User: The target is a tetratricopeptide repeat protein from Alteromonadales, possibly just one domain of it, and the binder is a nanobody.

Target: MKTGILSTALLLLSTQAAADCNEILQERLSQDLTLSYKEFDQTSDAGFRLLVNSACYAEAATLIKKYIDHNHSKENSLFWHLAQMYGFSGDYKQAVYYAKQVLNESEDLAESPMYWNDFVLGNIAFWNRDKSKLKQHIENVEKGLSFKPNEMNARYLQRLLANFEKSYAKALL

Starting design: QVQLQESGGGLVQPGGSLRLSCAASGTTFLGYYAGWYRQAPGKERELVASIDFIFFADYAESVEGRFTISRDNVKNTLYLQMNSLKPEDTAMYYCRDYDSGSWGQGTQVTVSS

Folding the sequences together gives this model.
């Protein structure tokens, strides 16, 4: 029939999508604060990942923050995922604040070959718009490419460098 | 250390689907990196898919768009959903926990006419 009418339908869908993020958040808040850590943080299609699946990154950060506070959690993965959601939503100050809390001052590559601190500091460098530091941290992670997790994390940071002029979300997603 | 047991393999027609499971005991996949590998007769074991705790999954080019890796740490289980299966996907499939270096014993997937 008339192609101009389809543009109106797309406008309605975008309105529903925005309401869906807030509705999903309210449902998650009513159910998720009492989930076990494994279900909330470590299970596909559960917990905060239900918001991530709908690209509701700011709402996912809100849910993770409330889960941490409600449960008095000290889990590094929750703090990292919180930082990551702030990064995807564009709140780089909060991303940096929470990412600093997952740094391991006692990191020992002889006991664990993961360049975790350089991975986190590379992300912080991106959020602080410091290309030079991002390059330095990539070089450090690349010292450990024979360990598969380092190779995966190096590619993550290399995407940030290759797309440095874009937002965190557009560089990675 | 950690024990891994794969299941869900079998015989399937081209274009079919299978879901593989890898159950872990002793240690969880909590916060750690894991992956699926496959080995066809006479070939080296190759990476199929890997997943990290920071949400990123990587796929071999030959399976991208057809296979999906996921995990459920409440059940200590890693999954591989395999869709649009091809004869070239015929192999023994293994899961691996990178933190411990452990391998599962494998589950056979056969895609044939």
């Amino acid at each position: 029939m008339k192609t101009g009418i389809l543009s109106t339908a797309l406008l309605l869908l975008s309105t529903q999508a925005a309401a869906d993020c807030n509705e999903i958040l309210q449902e998650r808040l009513s159910q998720d604060l009492t989930l076990s850590y494994k279900e909330f943080d470590q299970t596909s299609d559960a917990g905060f990942r239900l918001l991530v699946n709908s690209a509701c990154y700011a709402e996912a950060a809100t849910l993770i923050k409330k889960y941490i506070d409600h449960n008095h959690s000290k889990e590094n993965s929750l703090f990292w995922h919180l930082a990551q959601m702030y990064g995807f939503s564009g709140d780089y100050k909060q991303a940096v604040y929470y990412a600093k809390q997952v740094l391991n001052e006692s990191e020992d590559l002889a006991e664990s070959p993961m360049y975790w601190n350089d991975f986190v500091l590379g992300n912080i460098a991106f959020w602080n718009r410091d290309k030079s530091k991002l390059k330095q941290h990539i070089e450090n992670v690349e010292k450990g490419l024979s360990f598969k997790p380092n190779e995966m994390n190096a590619r993550y940071l290399q995407r940030l460098l290759a797309n440095f002029e874009k937002s965190y979300a557009k560089a990675l997603l | 250390q950690v024990q891994l047991q794969e299941s869900g393999g079998g015989l399937v027609q081209p274009g079919g689907s299978l879901r593989l499971s890898c159950a872990a005991s002793g240690t969880t996949f909590l916060g750690y990196y894991a992956g699926w590998y496959r080995q066809a007769p006479g070939k080296e074991r190759e990476l199929v898919a890997s997943i990290d705790f920071i949400f990123f999954a990587d796929y071999a080019e030959s399976v991208e768009g057809r296979f999906t890796i996921s995990r459920d740490n409440v059940k200590n289980t890693l999954y591989l959903q395999m869709n649009s299966l091809k004869p070239e996907d015929t192999a023994m499939y293994y899961c691996r926990d990178y933190d411990s270096g452990s391998w599962g014993q494998g589950t056979q997937v056969t895609v044939s006419s």

How does this design sit on the target?

Model: All structures and binding effects here are a prediction model's presumably sensible guesses, not measurements. Numbering runs sequentially along each chain, without an antibody scheme.

CDR2 supplies much of the interface. Binder F53, I54 and F56 lie against a largely aromatic target surface including W80, W116 and Y156, binder F55 meets target R49 and V52, and binder D58 forms a salt bridge with target R155. Y33 in CDR1 and Y98 in CDR3 gather around target P149, while framework residues R71 to V74 run along the target between K38 and S44.

User: The first round changes the binder with I54→W in CDR2 and Y98→S in CDR3. What happens?

Model: The pair is predicted to bind far worse than the starting design, which remains the running best. Binder I54 lay against target W80 and Y156, and Y98 against target K148 and P149. The variant cannot be placed reliably, so its contacts are unknown. Crowding by tryptophan, loss of the tyrosine ring, or both could be responsible.

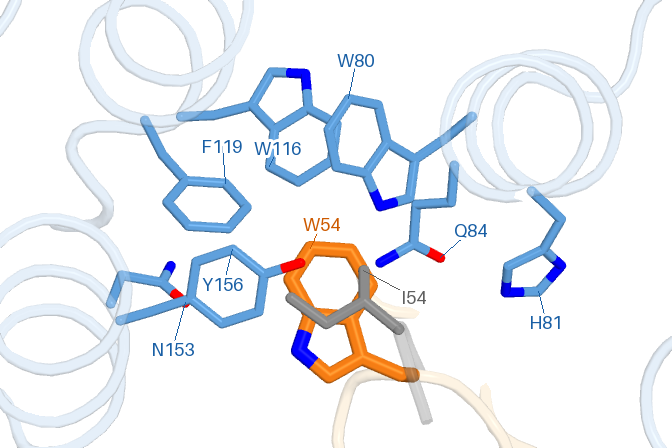
I54→W near target W80, W116 and Y156, with the old side chain gray, the new one orange and target residues blue. Here and below, any dashes link polar atoms that lie close in one sampled model; the text follows the consensus of the predictions, so the two can differ.

User: What about L30→N in CDR1?

Model: It scores above the starting design and is carried forward. Leucine had no consistent target contact, and asparagine only brushes target Q42. Nearby, binder Y32 gains a hydrogen bond to Q42, while binder Y33 and Y98 add packing against target N153 and M152, respectively. The smaller, polar residue may help indirectly, by letting the loop settle.

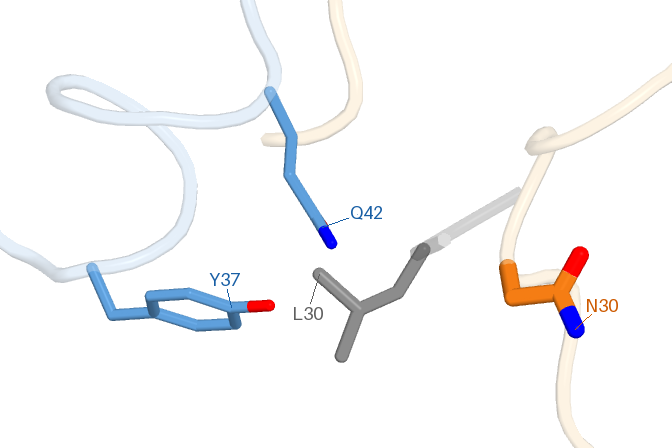
L30→N with target Y37 and Q42.

User: And F56→V in CDR2 with Y98→E?

Model: This variant is expected to be a far weaker binder than the running best and is dropped. Binder F56 rested on target F88, Y156 and L172, and Y98 on target K148, P149 and M152. No dependable pose emerges afterward. Both substitutions remove an aromatic ring, and offering K148 an opposite charge apparently does not compensate.

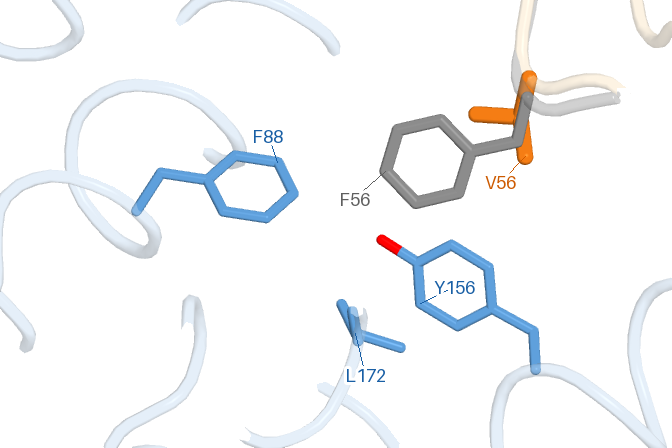
F56→V laid onto the earlier design's pose, beside target F88, Y156 and L172.

User: How does F55→W in CDR2 fare?

Model: It underperforms the running best in silico and is not kept. Phenylalanine lay along target Q42, T43, S44 and R49. Tryptophan retains all but S44, and binder D72 loses a hydrogen bond to target T43. The larger ring may fit less neatly where the framework meets the target.

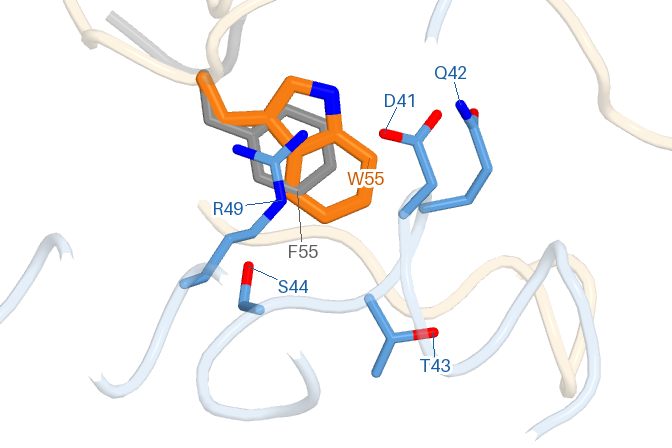
F55→W among target Q42, T43, S44 and R49.

User: What comes of F55→D with Y98→W?

Model: Together they are predicted to impair binding severely, so the running best stands. Binder F55 covered the patch around target R49, and Y98 the one around target P149, but the variant has no trustworthy placement. Aspartate gives up packing surface and tryptophan changes the ring's shape; this round cannot separate the effects.

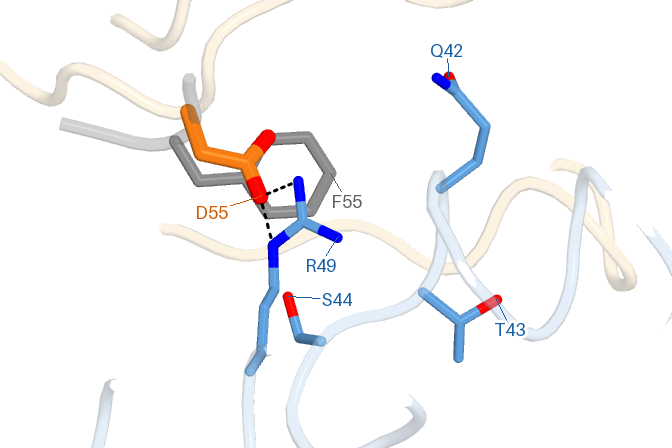
F55→D beside target Q42, T43, S44 and R49.

User: What does Y98→N do?

Model: It scores far below the running best and is discarded. Tyrosine covered target K148, P149 and M152, and with asparagine no convincing complex forms in the prediction. This single substitution shows that binder position 98 matters in itself. A broad ring probably suits proline, methionine and lysine's hydrocarbon stem in a way that a short amide cannot, though the preceding round hints that the ring's shape matters too.

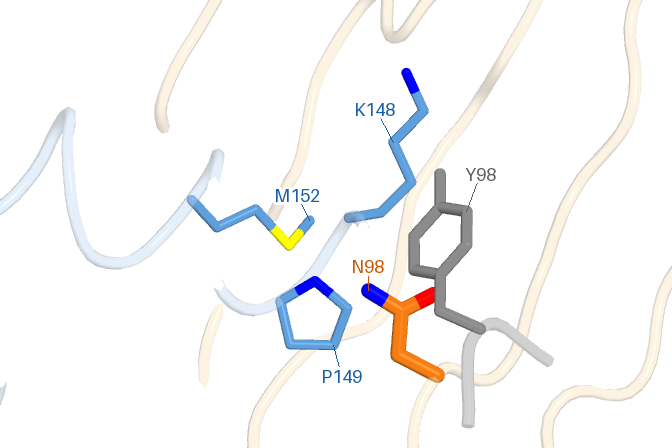
Y98→N facing target K148, P149 and M152.

User: How about I51→L in CDR2 with D99→Y in CDR3?

Model: This pair is predicted to bind better, and both join N30 in the running best. Binder residue 51 only grazes target M152 either way. Binder D99 hardly reached target F147, whereas tyrosine rests against it and hydrogen bonds to target S112. Binder Y32 also gains a hydrogen bond to target D41, though D72 loses its bond to target T43. The new ring is a plausible contributor, but this round does not isolate it.

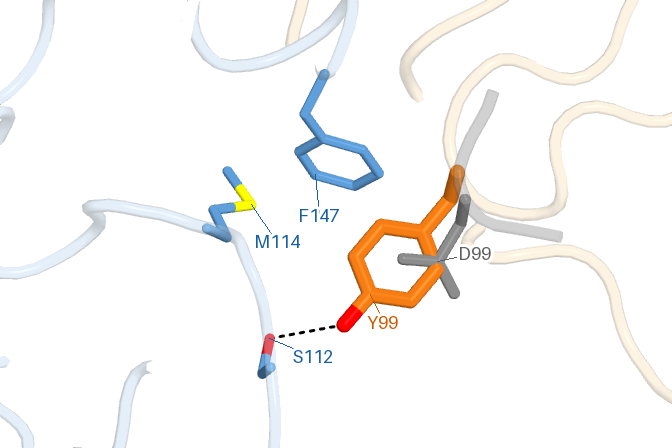
D99→Y with target S112, M114 and F147.

User: What is the result of D52→M in CDR2 with Y98→W?

Model: A much weaker binder is expected, and neither substitution is kept. Binder D52 made only glancing contact with target M152 and Y156, while Y98 sat against target K148, P149 and M152. The variant's position is too uncertain to read. Suspicion falls on losing Y98, although methionine may contribute.

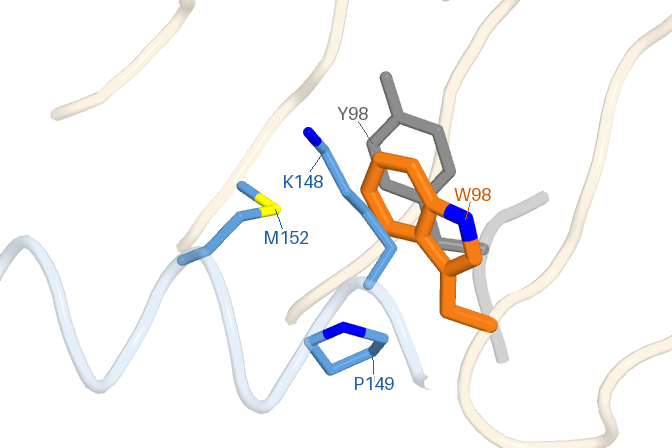
Y98→W beside target K148, P149 and M152.

User: And S50→E with I54→L, both in CDR2?

Model: The variant outperforms the running best in silico and takes its place. Binder S50 scarcely met target M152; the longer, negative glutamate lies against it and forms salt bridges with target K148 and R155. Binder I54 was by now touching target H81 and Q84. Leucine keeps those and the backbone hydrogen bond to target R49, and adds target F48, M85 and F88. Branching farther from the backbone may help it reach this hydrophobic patch. Either substitution could account for the gain.

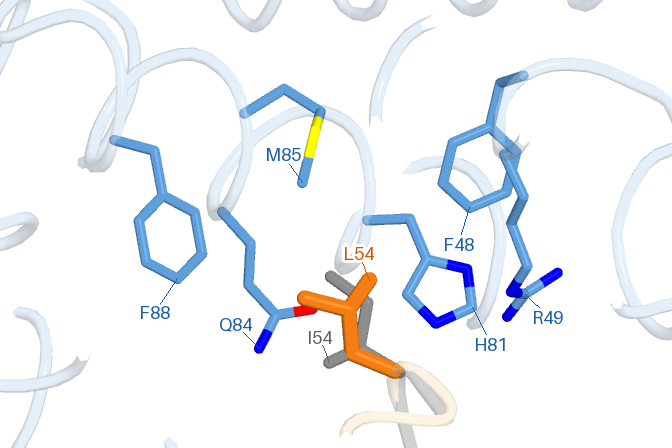
I54→L among target F48, R49, H81, Q84, M85 and F88.

User: What happens with Y32→K in CDR1 and Y98→W?

Model: They score far below the running best and are set aside. Binder Y32 hydrogen bonded to target Y37, D41, Q42 and S77, and Y98 covered the target's P149 patch. No reliable pose remains. Flexible lysine probably cannot reproduce that network, but every variant with W98 so far has fared badly, leaving lysine's share unclear.

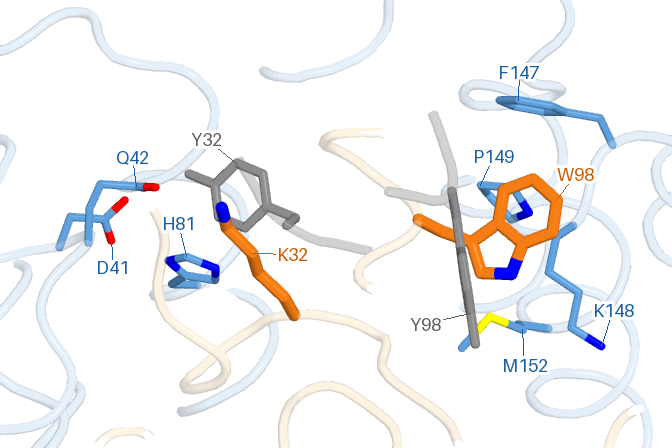
Y98→W and Y32→K with target D41, Q42, K148, P149 and M152.

User: What about Y33→L in CDR1 with F56→L?

Model: Binding is predicted to be far worse, so both rings stay. Binder Y33 lay against target M114, P149 and N153 and hydrogen bonded to N153; leucine, lacking a hydroxyl, meets just P149 and M152. At binder position 56, packing against target F88 and L173 dwindles to a light touch on F88. Binder F53 also loses its packing on target S77, W80 and H81 and picks up M114, suggesting that the smaller side chains let CDR2 shift.

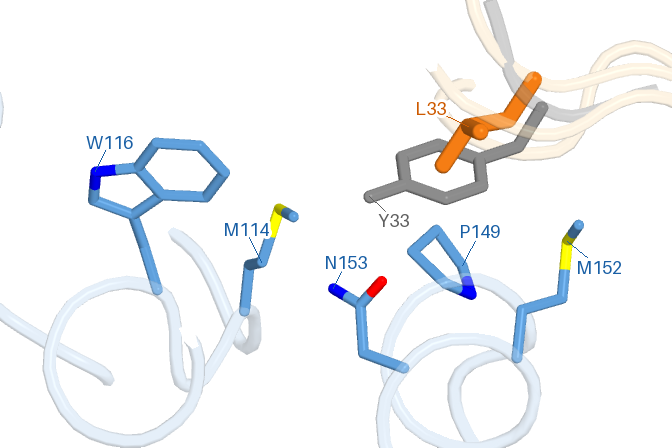
Y33→L near target M114, P149, M152 and N153.

User: How do E50→Y and Y99→H do?

Model: They underperform by a wide margin in silico, leaving the running best unchanged. Binder E50 paired with target K148 and R155, and Y99 engaged target S112 and F147. The variant cannot be positioned with confidence. A bulky, neutral residue at 50 cannot form those salt bridges, a plausible cause, though histidine's part is unresolved.

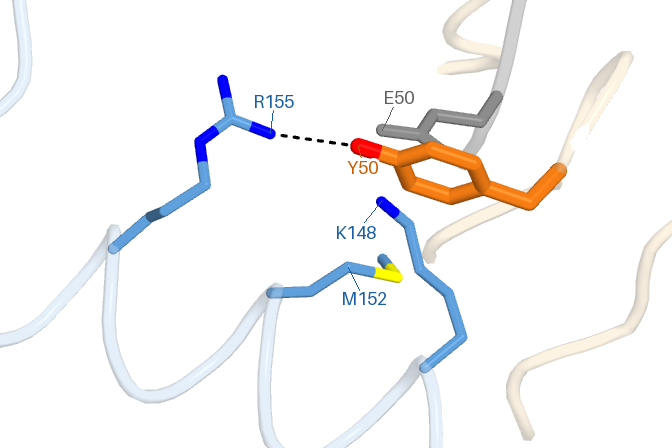
E50→Y beside target K148, M152 and R155.

User: And Y99→V by itself?

Model: It scores about level with the running best, which keeps Y99. Valine gives up the hydrogen bond to target S112 and only skims target M114, F147 and P149, while binder Y32 gains packing on target S77 and H81. Tyrosine therefore seems dispensable at 99. The earlier gain might owe something to removing aspartate, or to I51→L.

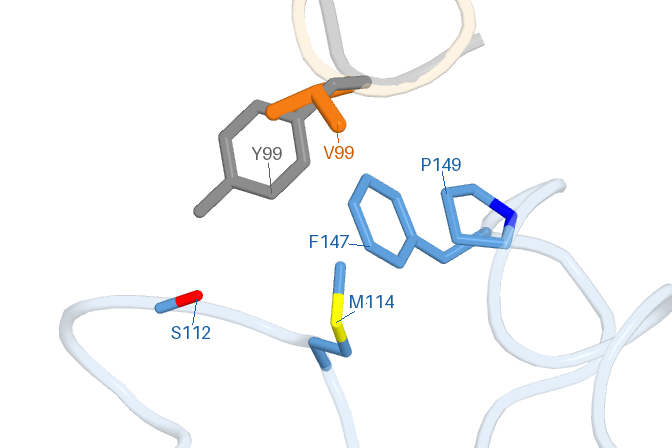
Y99→V with target S112, M114, F147 and P149.

User: What follows from D52→L with L54→Y?

Model: The pair is predicted to impair binding and is not adopted. Binder residue 52 stays at the fringe, near target M152. Tyrosine at 54 keeps the backbone bond to target R49 but leaves F48, M85 and F88 for the target's W80, W116 and F119. Binder Y32 loses its hydrogen bonds to target Y37 and S77. Accommodating the larger ring may disturb neighboring contacts, though binder L52 could also matter.

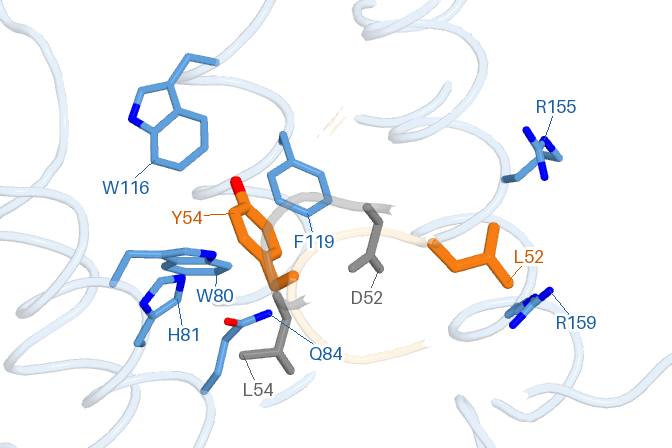
L54→Y and D52→L with target W80, H81, W116, F119, R155 and R159.

User: How does Y32→N with F55→D compare?

Model: It is expected to be a far weaker binder than the running best and is dropped. Binder Y32's hydrogen bonds to target Y37, D41, Q42 and S77 vanish, and the shorter asparagine finds no lasting partner. Binder D55 forms a salt bridge with target R49 and a hydrogen bond to S44, but lacks phenylalanine's packing on Q42 and T43. The new polar contacts apparently cannot replace what the rings provided.

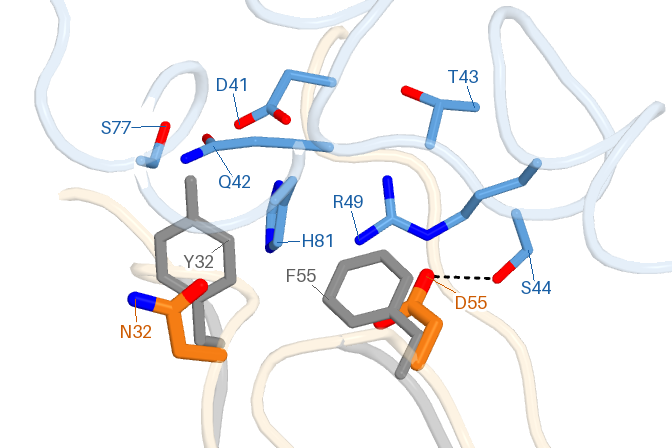
F55→D and Y32→N among target D41, Q42, S44, R49 and S77.

User: What about L51→Y with L54→I?

Model: This variant scores below the running best, so both leucines stay. Binder residue 51 trades a faint contact with target M152 for a hydrogen bond to target S44. Isoleucine at 54 loses the hydrophobic patch and merely brushes target Q84. Binder Y32 also shifts to target R49, losing its bonds to Y37, D41 and Q42. This fits a preference for leucine at 54 without isolating it.

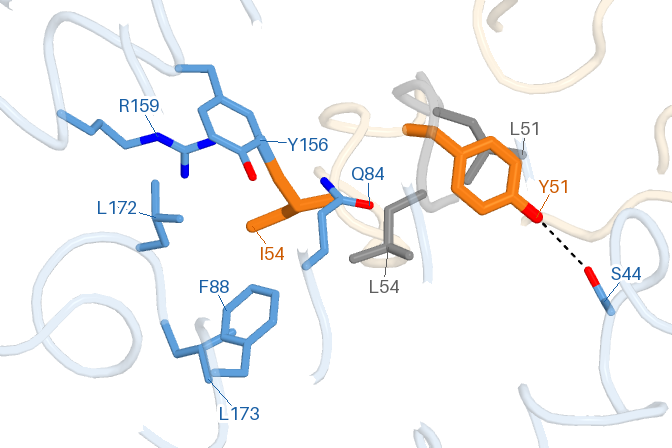
L54→I and L51→Y with target S44, Q84, F88 and Y156.

User: How does the round with D52→P and Y98→K turn out?

Model: The variant is predicted to bind far worse than the running best and is discarded. Before the change, binder D52 lightly touches target M152 and Y156, and Y98 covers target K148, P149 and M152; afterward there is no credible pose. Lysine lacks the tyrosine ring and may be repelled by target K148, while proline may strain CDR2.

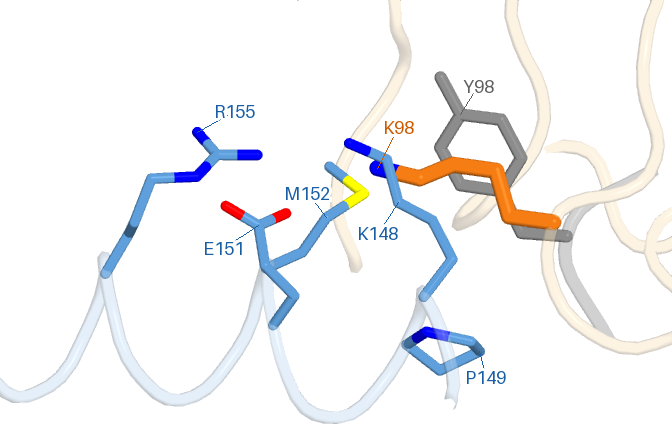
Y98→K laid onto the earlier design's pose, near target K148, P149, E151, M152 and R155.

User: And F55→L with D58→S, both in CDR2?

Model: Predicted binding is essentially unchanged, and the running best is retained. Leucine meets target Q42, T43 and R49 as phenylalanine did, so binder position 55 seems not to need a ring. Serine loses the salt bridge to target R155 and has no stable contact. That bridge may be expendable with binder E50 nearby, or its loss offset by binder Y32's added packing on target S77 and H81.

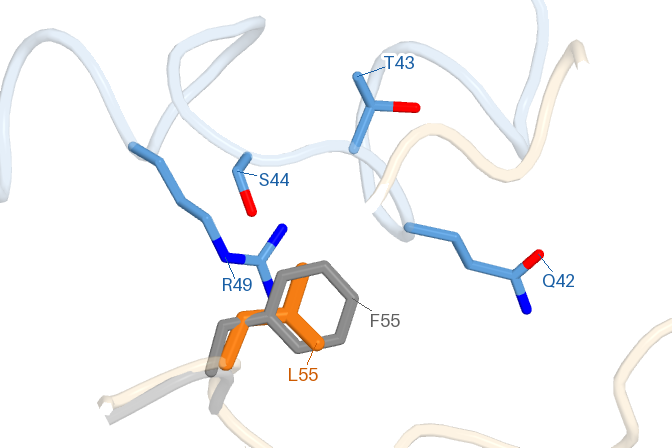
F55→L beside target Q42, T43, S44 and R49.

User: Which design is best overall?

Model: The best design carries L30→N, S50→E, I51→L, I54→L and D99→Y. It is predicted to bind far better than the start, with a confidently modelled interface.

Final design: QVQLQESGGGLVQPGGSLRLSCAASGTTFNGYYAGWYRQAPGKERELVAELDFLFFADYAESVEGRFTISRDNVKNTLYLQMNSLKPEDTAMYYCRDYYSGSWGQGTQVTVSS

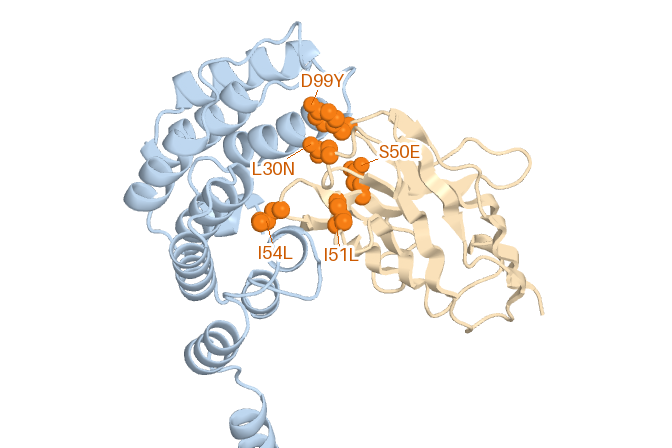
The whole final complex, target pale blue and binder pale orange, with side chains that differ from the start as orange spheres.

User: What does this target want from a binder?

Model: The predictions favor tyrosine at binder position 98, against target K148, P149 and M152. Every variant replacing it scores far lower, though only asparagine is tested alone. Paired substitutions support binder Y32 for hydrogen bonds around target Q42, Y33 beside target N153, F56 on target F88, an acidic residue at 50 facing target K148 and R155, and leucine at 54 for the hydrophobic patch. Asparagine is preferred over leucine at 30. Binder F53 and framework residues 71 to 74 also carry contacts, but are untested.

Binder positions 58 and 99 appear more tolerant, and 55 accepts phenylalanine or leucine. The predictions argue against tryptophan at 55 and, less directly, against aspartate there, large rings at 50 or 54, and shrinking the aromatic residues at 32, 33 and 56.